A phenylalanine set among the charged residues of a helix marks this site on the ribonuclease P protein component from Chitinophagaceae. It forms a hydrophobic patch with the neighbouring strands, bordered by arginines and glutamates.

Target sequence: MAKQFTLNKTERLKRRKIIEQLFSEGRAVTAFPIRVQYKMVDQLAVPLQAGFSVSSRNFKRAVDRNRIKRLIREAYRLQKLPLEQALQTKEQQLALFLIYTGKELPAYALVKEKVEVVLKKLLQTVNGVK

Starting antibody Fv: VH: EVQLVESGGGLVQPGRSLRLSCAASGFTFSDYAMHWARQVPGKGLEWVSGISSGGGFTEYADSVKGRFAMSRDNAKNSLYLEMNSLRTEDTALYYCAKEDIDFDDGVKLYMDVWGQGTTVTVSS VL: DIQMTQSPSSLSASVGDRVTITCRASQSIEDFLSWYQQKPGKAPKLLINSADNLESGVPPWFSGSGSGTDFTLTISSLQPEDFATYYCQQLYNFRRTFGQGTKVEIK

Modelled complex:
């Protein structure tokens, strides 16, 4: 079981002050229906923290919201490693907030594809491409 | 009770400077981003500037950028707007406003508390 | 900057009328949109956050809808206290720009 595919409590973004900084100082990358708000920070014990959000406005049933969150978390968990490794090599820390902005329940294949797109864009940013 | 009280407005000549203040009470000031907005009498609201909760990030409307400087003193629960090189077009009622973020159920951003404003008149 | 265009700029209506105000963003702002009510001589008051979420204490005849670029504020049965100016605001980025406002006047 590869340790690099975990998503434990220390990798989860829940602190209000950091989330506020994401939405005031941070930037966004989008691959519809996934939006990622992100910011380089200096307050984390790990290279990368991520939070996940689905609005009850678009999905009234909690089971649907939890399913979407699980799909996004799973896609993120399996694809985050290159970004984590780049951050660790550069001794940088990144906070992410992944938001599902679609109005329909997604298939995992779509979520996997679009999470891959946004994580690749973030990796380019970390590697110093502008 | 959550309150914002603006002060420092007045009548000034074009090219002069003013410093506006906003005193905050009833909430943990250092947890929230803050904004200035203005309104010419009989006209619409215009966003002027914003500052992050820690004070490390500011943004300005293009019409004031380079002339206005926004800052905060979290120890004194105070927000400031330094207005330099004032123009007649800057004549307005200036509001400070508190921004809140809620992320328990999706992400919600809004300006929930406003002051009553302080009037700046720039006239020769 | 994200431009917010409200329509109409003003309207006249009678008590009991259904009033619809639209707001269009120059790019997608998802649902990061607030509606404010402002009465003469008063500070703006937040009515709706996140395009359609009513603030506590806001009367139930107010509603909001839309996402992306097109948004609507509806007053289903206009009351005497609802004659005011209404503003939309985007909160998609930190430059929290307002629409130009819509004045709702008594007919």

All structures and binding effects here are computed rather than measured, and may be mistaken. Numbering is sequential along each chain. Binder residues are marked VH or VL, and unmarked residues belong to the target.

At the start, CDR-H3 covers that phenylalanine, Phe23, along with Ile19, Phe97 and Ile99. CDR-H2 meets Glu20, Ser24 and Glu25, while acidic VL residues pair with Arg35 and Arg57. Each variant is made from the running best and compared with it.

## Variant 1

With VH Val107→Leu + VL Tyr92→Arg, the binder is expected to bind far less tightly. VH Val107 rests against Phe23, Phe97 and Ile99, and VL Tyr92 against Arg35. The variant yields no reliable pose, so the cause is uncertain: leucine may fit the patch poorly, or the new arginine may repel Arg35.

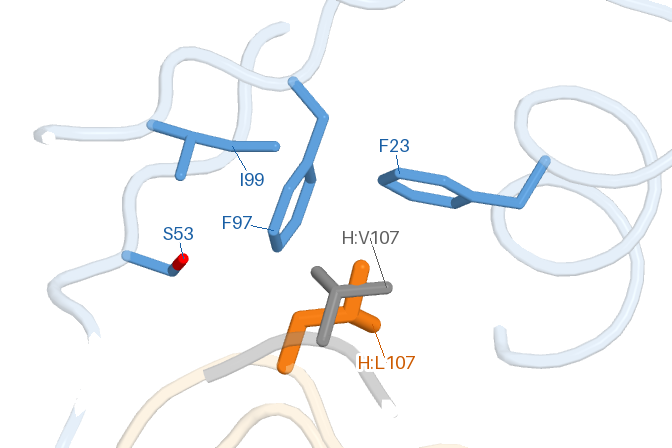
VH Val107→Leu, with the old side chain gray, the new one orange, and target Phe23, Phe97 and Ile99 blue. In every panel, a dashed line is a polar contact in that particular model; the text counts only contacts that most of the models share.

## Variant 2

The predicted consequence of VH Leu109→Tyr + VL Phe32→Ile is greatly weakened binding. VH Leu109 lies on Phe23, while VL Phe32 only grazes Arg35. The edited binder cannot be placed with confidence, though a bulkier, more polar tyrosine could be awkward beside Phe23.

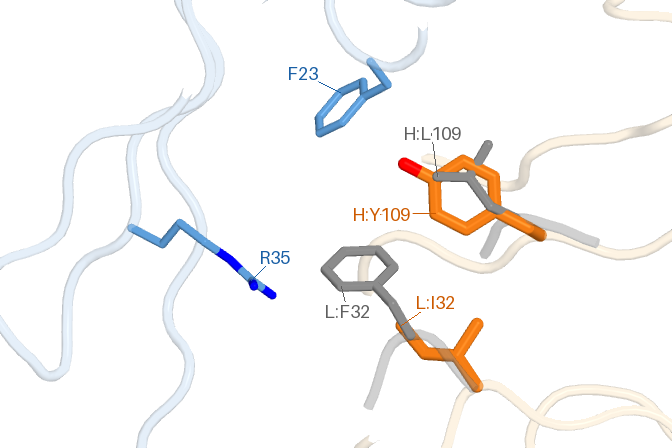
VH Leu109→Tyr + VL Phe32→Ile, with target Phe23 and Arg35.

## Variant 3

With VH Asp105→Ser + VL Asp52→Ser in place, the modelled binder plausibly binds worse. VH Asp105 packs and hydrogen-bonds with Ser56, whereas serine makes only a backbone bond. VL Ser52 gives up the salt bridge to Arg57. Either loss could matter on this basic loop.

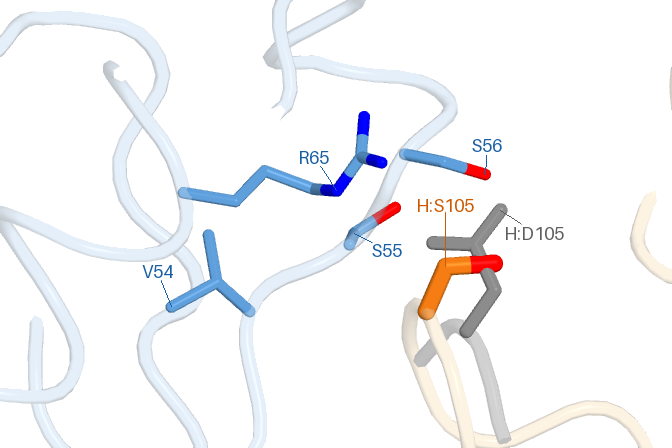
VH Asp105→Ser, with target Val54, Ser55, Ser56 and Arg65.

## Variant 4

Here VH Tyr32→Trp + VL Tyr92→Phe is examined, and predicted binding is sharply diminished. VH Tyr32 brushes Arg16 and VL Tyr92 leans on Arg35. Both edits preserve an aromatic ring, yet no dependable pose emerges, and the old contacts do not explain so large a loss.

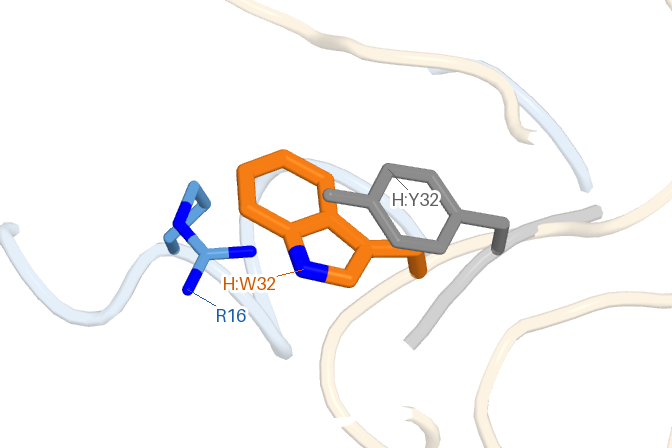
VH Tyr32→Trp, with target Arg16.

## Variant 5

With VH Tyr32→Lys + VH Phe103→Gly, much looser binding is expected. The new pose is uncertain, but glycine removes the ring that lies against Arg16, Ile19 and Phe97 and probably makes the loop more flexible. Lysine may also bring an unwelcome positive charge near Arg16.

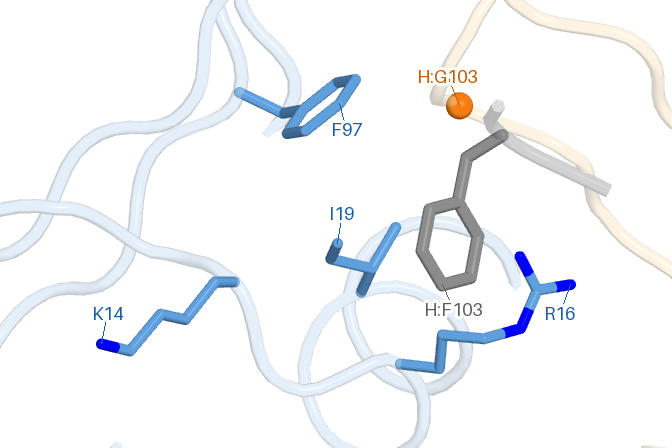
VH Phe103→Gly, with target Arg16, Ile19 and Phe97.

## Variant 6

The computed consequence of VH Ala33→Gly + VH Phe103→Tyr is weakened binding. VH Tyr103 keeps Ile19 and Phe97 and adds a backbone hydrogen bond to target Ser53, but loses the packing on Arg16. VH position 33 hardly reaches Glu20 either way. A hydroxyl near the hydrophobic patch, or glycine's flexibility, may account for the cost.

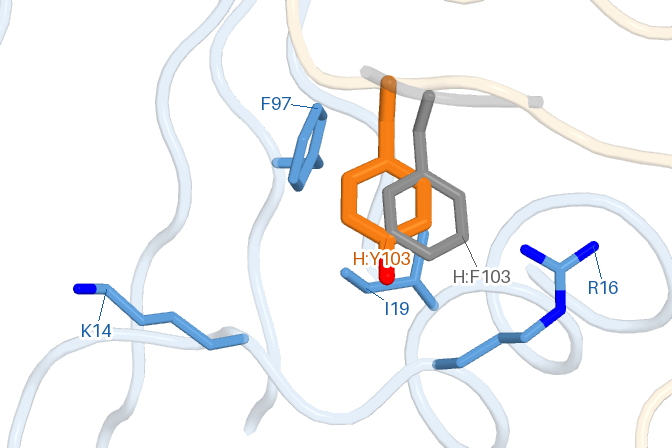
VH Phe103→Tyr, with target Arg16, Ile19 and Phe97.

## Variant 7

With VH Asp100→Leu + VH Ile101→Leu in place, predicted binding is about the same. The salt bridge from VH Asp100 to Arg16 disappears, while VH Leu101 retains the contacts with Arg16, Glu20 and Phe23 and adds Ile19. VL Phe32 replaces VL Tyr92 against Arg35, and VH Leu109 leaves Phe23. Gains and losses may cancel, and the starting design remains the running best.

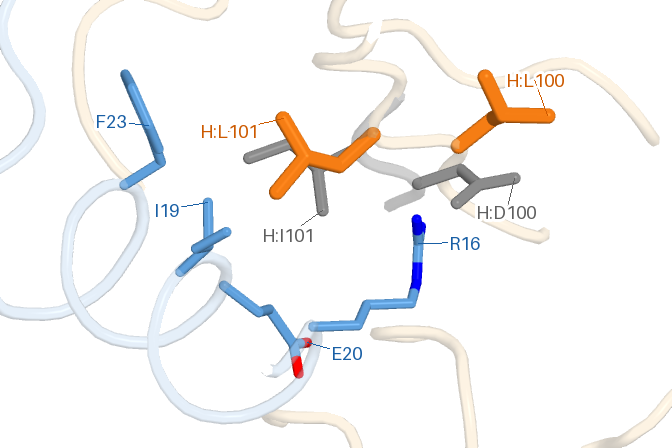
VH Asp100→Leu + VH Ile101→Leu, with target Arg16, Ile19, Glu20 and Phe23.

## Variant 8

Here the edits are VH Val107→Trp + VL Ala51→Ile, and computed binding falls steeply. No trustworthy pose results. Tryptophan may be too large for the space valine occupies against Phe23, Phe97 and Ile99, although added bulk at VL position 51, close to Arg57, could also interfere.

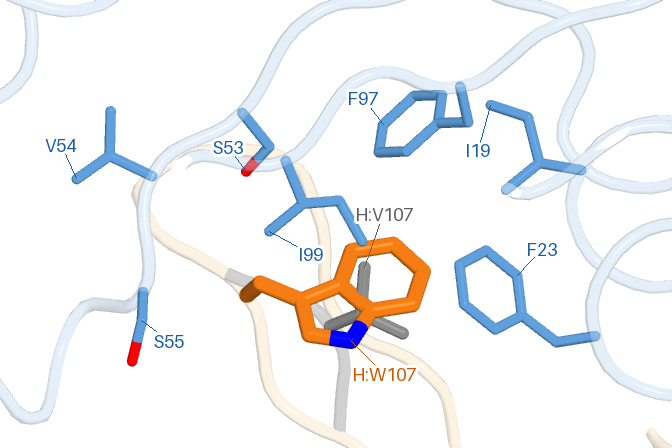
VH Val107→Trp, with target Ile19, Phe23, Phe97 and Ile99.

## Variant 9

With VH Ser52→Pro + VH Phe57→Ser, the binder is expected to bind more tightly. Packing against Ser24 and Glu25 passes from VH Phe57 to VH Pro52, and VH Ser57 only skims Glu25. Proline may steady the loop while offering a compact surface to this polar stretch of helix. Both edits enter the running best.

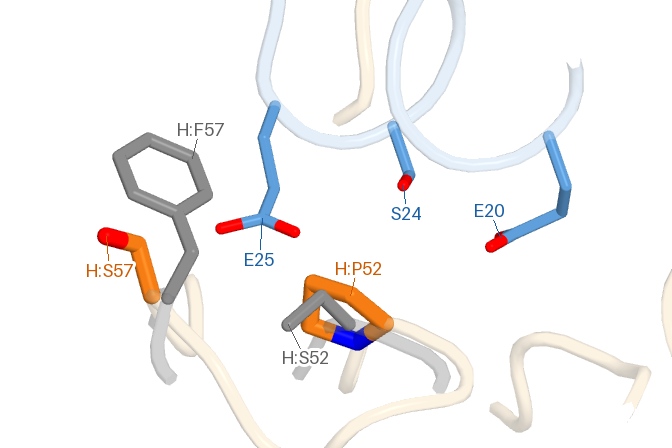
VH Ser52→Pro + VH Phe57→Ser, with target Glu20, Ser24 and Glu25.

## Variant 10

The predicted consequence of VH Pro52→Arg + VH Ser57→Phe is weaker binding. VH Arg52 forms salt bridges with Glu20 and Glu25 and a hydrogen bond to Ser24, and the restored ring covers Glu25. Among other shifts, VL Gly66 loses its bond to Arg57. The new contacts look favorable, but may not repay the cost of ordering and desolvating a long charged side chain.

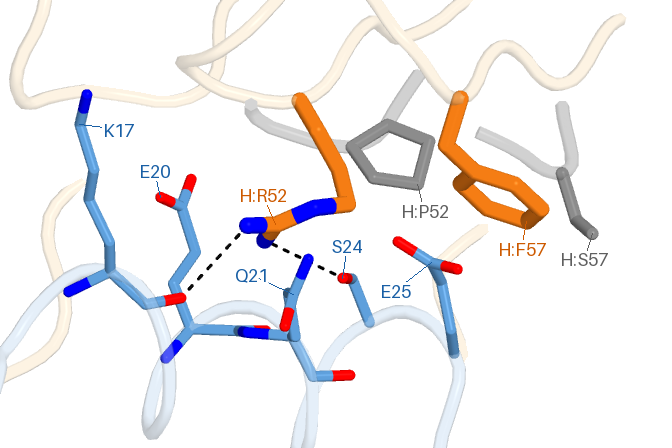
VH Pro52→Arg + VH Ser57→Phe, with target Glu20, Gln21, Ser24 and Glu25.

## Variant 11

With VH Ser53→Tyr + VL Phe94→His in place, the modelled binder plausibly binds far worse. VH Tyr53 trades serine's hydrogen bond to Glu20 for contacts with Lys17, Gln21 and Gln43. VL His94 still lies on Ser24 and adds bonds to the target backbone, while VH Pro52 comes off Ser24. The original close fit may be worth more than these additions.

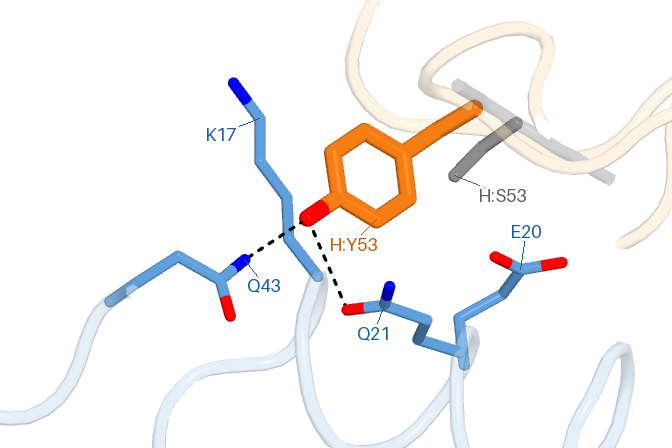
VH Ser53→Tyr, with target Lys17, Glu20, Gln21 and Gln43.

## Variant 12

Here VH Ser57→Tyr + VH Ile101→Val is examined, and predicted binding is greatly diminished. Tyrosine gains contact with Ser24 and Glu25, but the shorter VH Val101 no longer reaches Phe23. That lost hydrophobic contact is a likely cause, though a ring at VH position 57 may also be unhelpful.

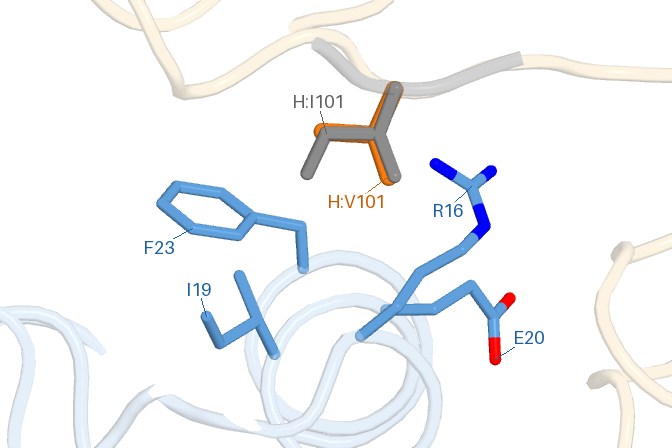
VH Ile101→Val, with target Arg16, Ile19, Glu20 and Phe23.

## Variant 13

With VH Gly56→Arg + VL Tyr92→Pro, the binder is expected to bind less tightly. The arginine approaches Glu25 and Asp42 without forming a salt bridge, and proline surrenders most of tyrosine's contact with Arg35. VH Ser57 settles against Glu25, apparently too little to compensate.

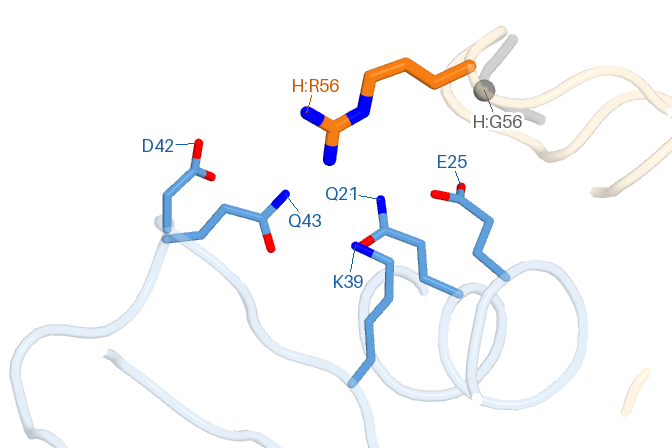
VH Gly56→Arg, with target Glu25 and Asp42.

## Variant 14

The computed consequence of VH Val107→Ile + VL Phe32→Tyr is strengthened binding. Isoleucine keeps valine's branching next to the backbone and its contacts with Phe23 and Phe97, perhaps filling the space better. VL Tyr32 hydrogen-bonds to Arg35, which phenylalanine scarcely reaches. Either edit could supply the gain, and both are carried forward.

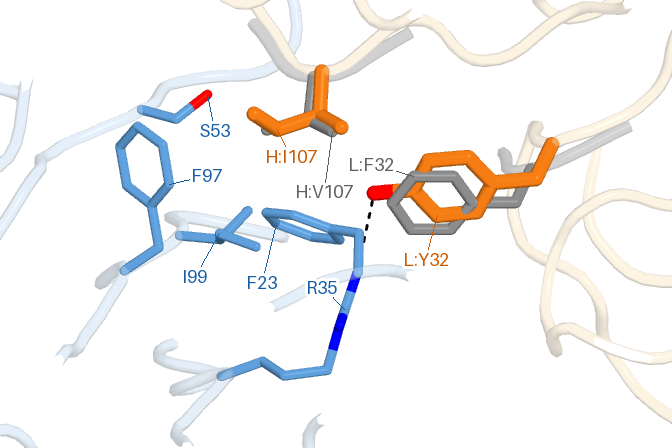
VH Val107→Ile + VL Phe32→Tyr, with target Phe23, Arg35, Phe97 and Ile99.

## Variant 15

With VH Ala33→Phe + VH Glu99→Gln in place, predicted binding is far worse. Neutralizing VH Glu99 should ease repulsion from Glu20, but a ring replacing the small VH Ala33 may crowd that same residue. Without a reliable pose, this remains conjecture.

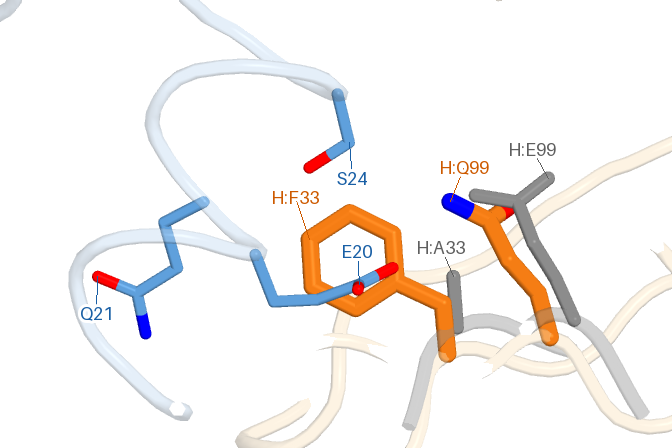
VH Ala33→Phe + VH Glu99→Gln laid onto the earlier design's pose, with target Glu20, Gln21 and Ser24.

## Variant 16

Here the edits are VH Ala33→Phe + VH Lys108→Arg, and computed binding drops sharply. Again the binder cannot be placed with confidence. VH Lys108 has only marginal contact with Ser56 and its edit preserves charge, so suspicion falls on the recurring VH Phe33, although it is never tested alone.

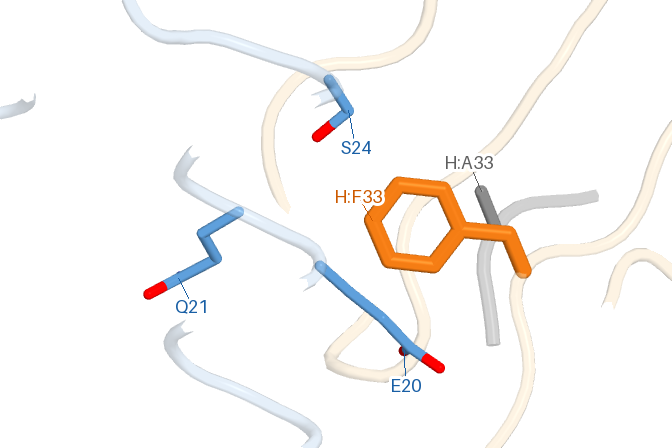
VH Ala33→Phe, with target Glu20, Gln21 and Ser24.

## Variant 17

With VH Gly56→Tyr + VH Phe103→Val, tighter binding is expected. In the running best, VH Phe103 lies on Arg16 and Ile19; valine sits on Ile19 and Phe97 and makes a backbone hydrogen bond to target Ser53. VH Tyr56, like glycine, only brushes Glu25. VH Ala33 and VH Ser53 take over packing on Glu20 from VH Ile101. The smaller hydrophobic residue may let the loops seat better, but the two effects are not separated. Both edits are kept.

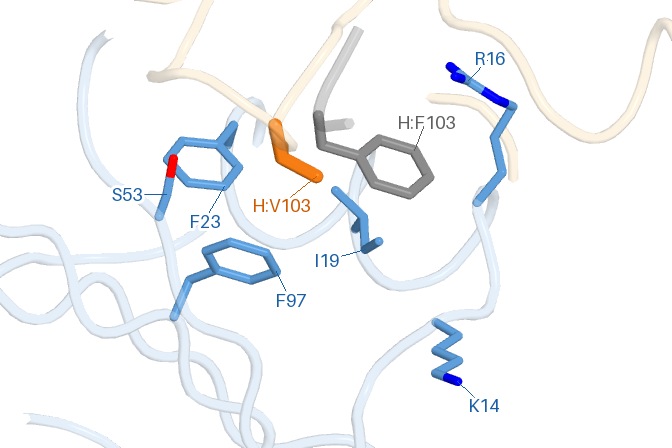
VH Phe103→Val, with target Arg16, Ile19, Ser53 and Phe97.

## What the target wants

Variant 17 is the overall best, with a confidently modelled interface and far better predicted binding than the start. It carries VH Ser52→Pro + VH Gly56→Tyr + VH Phe57→Ser + VH Phe103→Val + VH Val107→Ile + VL Phe32→Tyr.

Final sequence: VH: EVQLVESGGGLVQPGRSLRLSCAASGFTFSDYAMHWARQVPGKGLEWVSGIPSGGYSTEYADSVKGRFAMSRDNAKNSLYLEMNSLRTEDTALYYCAKEDIDVDDGIKLYMDVWGQGTTVTVSS VL: DIQMTQSPSSLSASVGDRVTITCRASQSIEDYLSWYQQKPGKAPKLLINSADNLESGVPPWFSGSGSGTDFTLTISSLQPEDFATYYCQQLYNFRRTFGQGTKVEIK

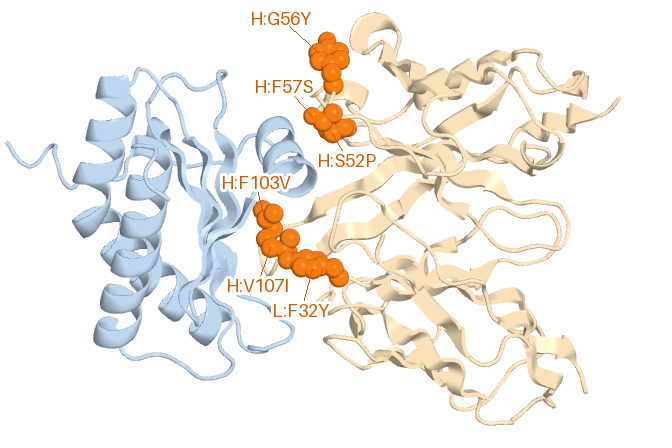
The final complex, with the target pale blue, the binder pale orange, and side chains that differ from the start as orange spheres.

Because edits come in pairs, preferences at single positions are inferences. The predictions favor branched aliphatic side chains on the patch formed by Ile19, Phe23, Phe97 and Ile99: isoleucine or leucine at VH 101, valine at VH 103 and isoleucine at VH 107. Along Glu20, Ser24 and Glu25, they favor the compact VH Ala33, VH Pro52, VH Ser53 and VH Ser57.

On the basic rim, they favor keeping acidic partners, with VH Asp105 facing Arg65, VL Asp31 and VL Asp52 facing Arg57, and VL Glu30 facing Arg35. The salt bridge from VH Asp100 to Arg16 appears more negotiable. Tyrosines at VL 32 and VL 92 are also worth keeping, although neither makes a clear contact in the final model.

The predictions argue against aromatic rings at VH 33, 53, 57 and 109, a shorter side chain at VH 101, glycine or tyrosine at VH 103, and leucine or tryptophan at VH 107. Overall, they favor a close fit around Phe23 over extra polar contacts made by larger side chains.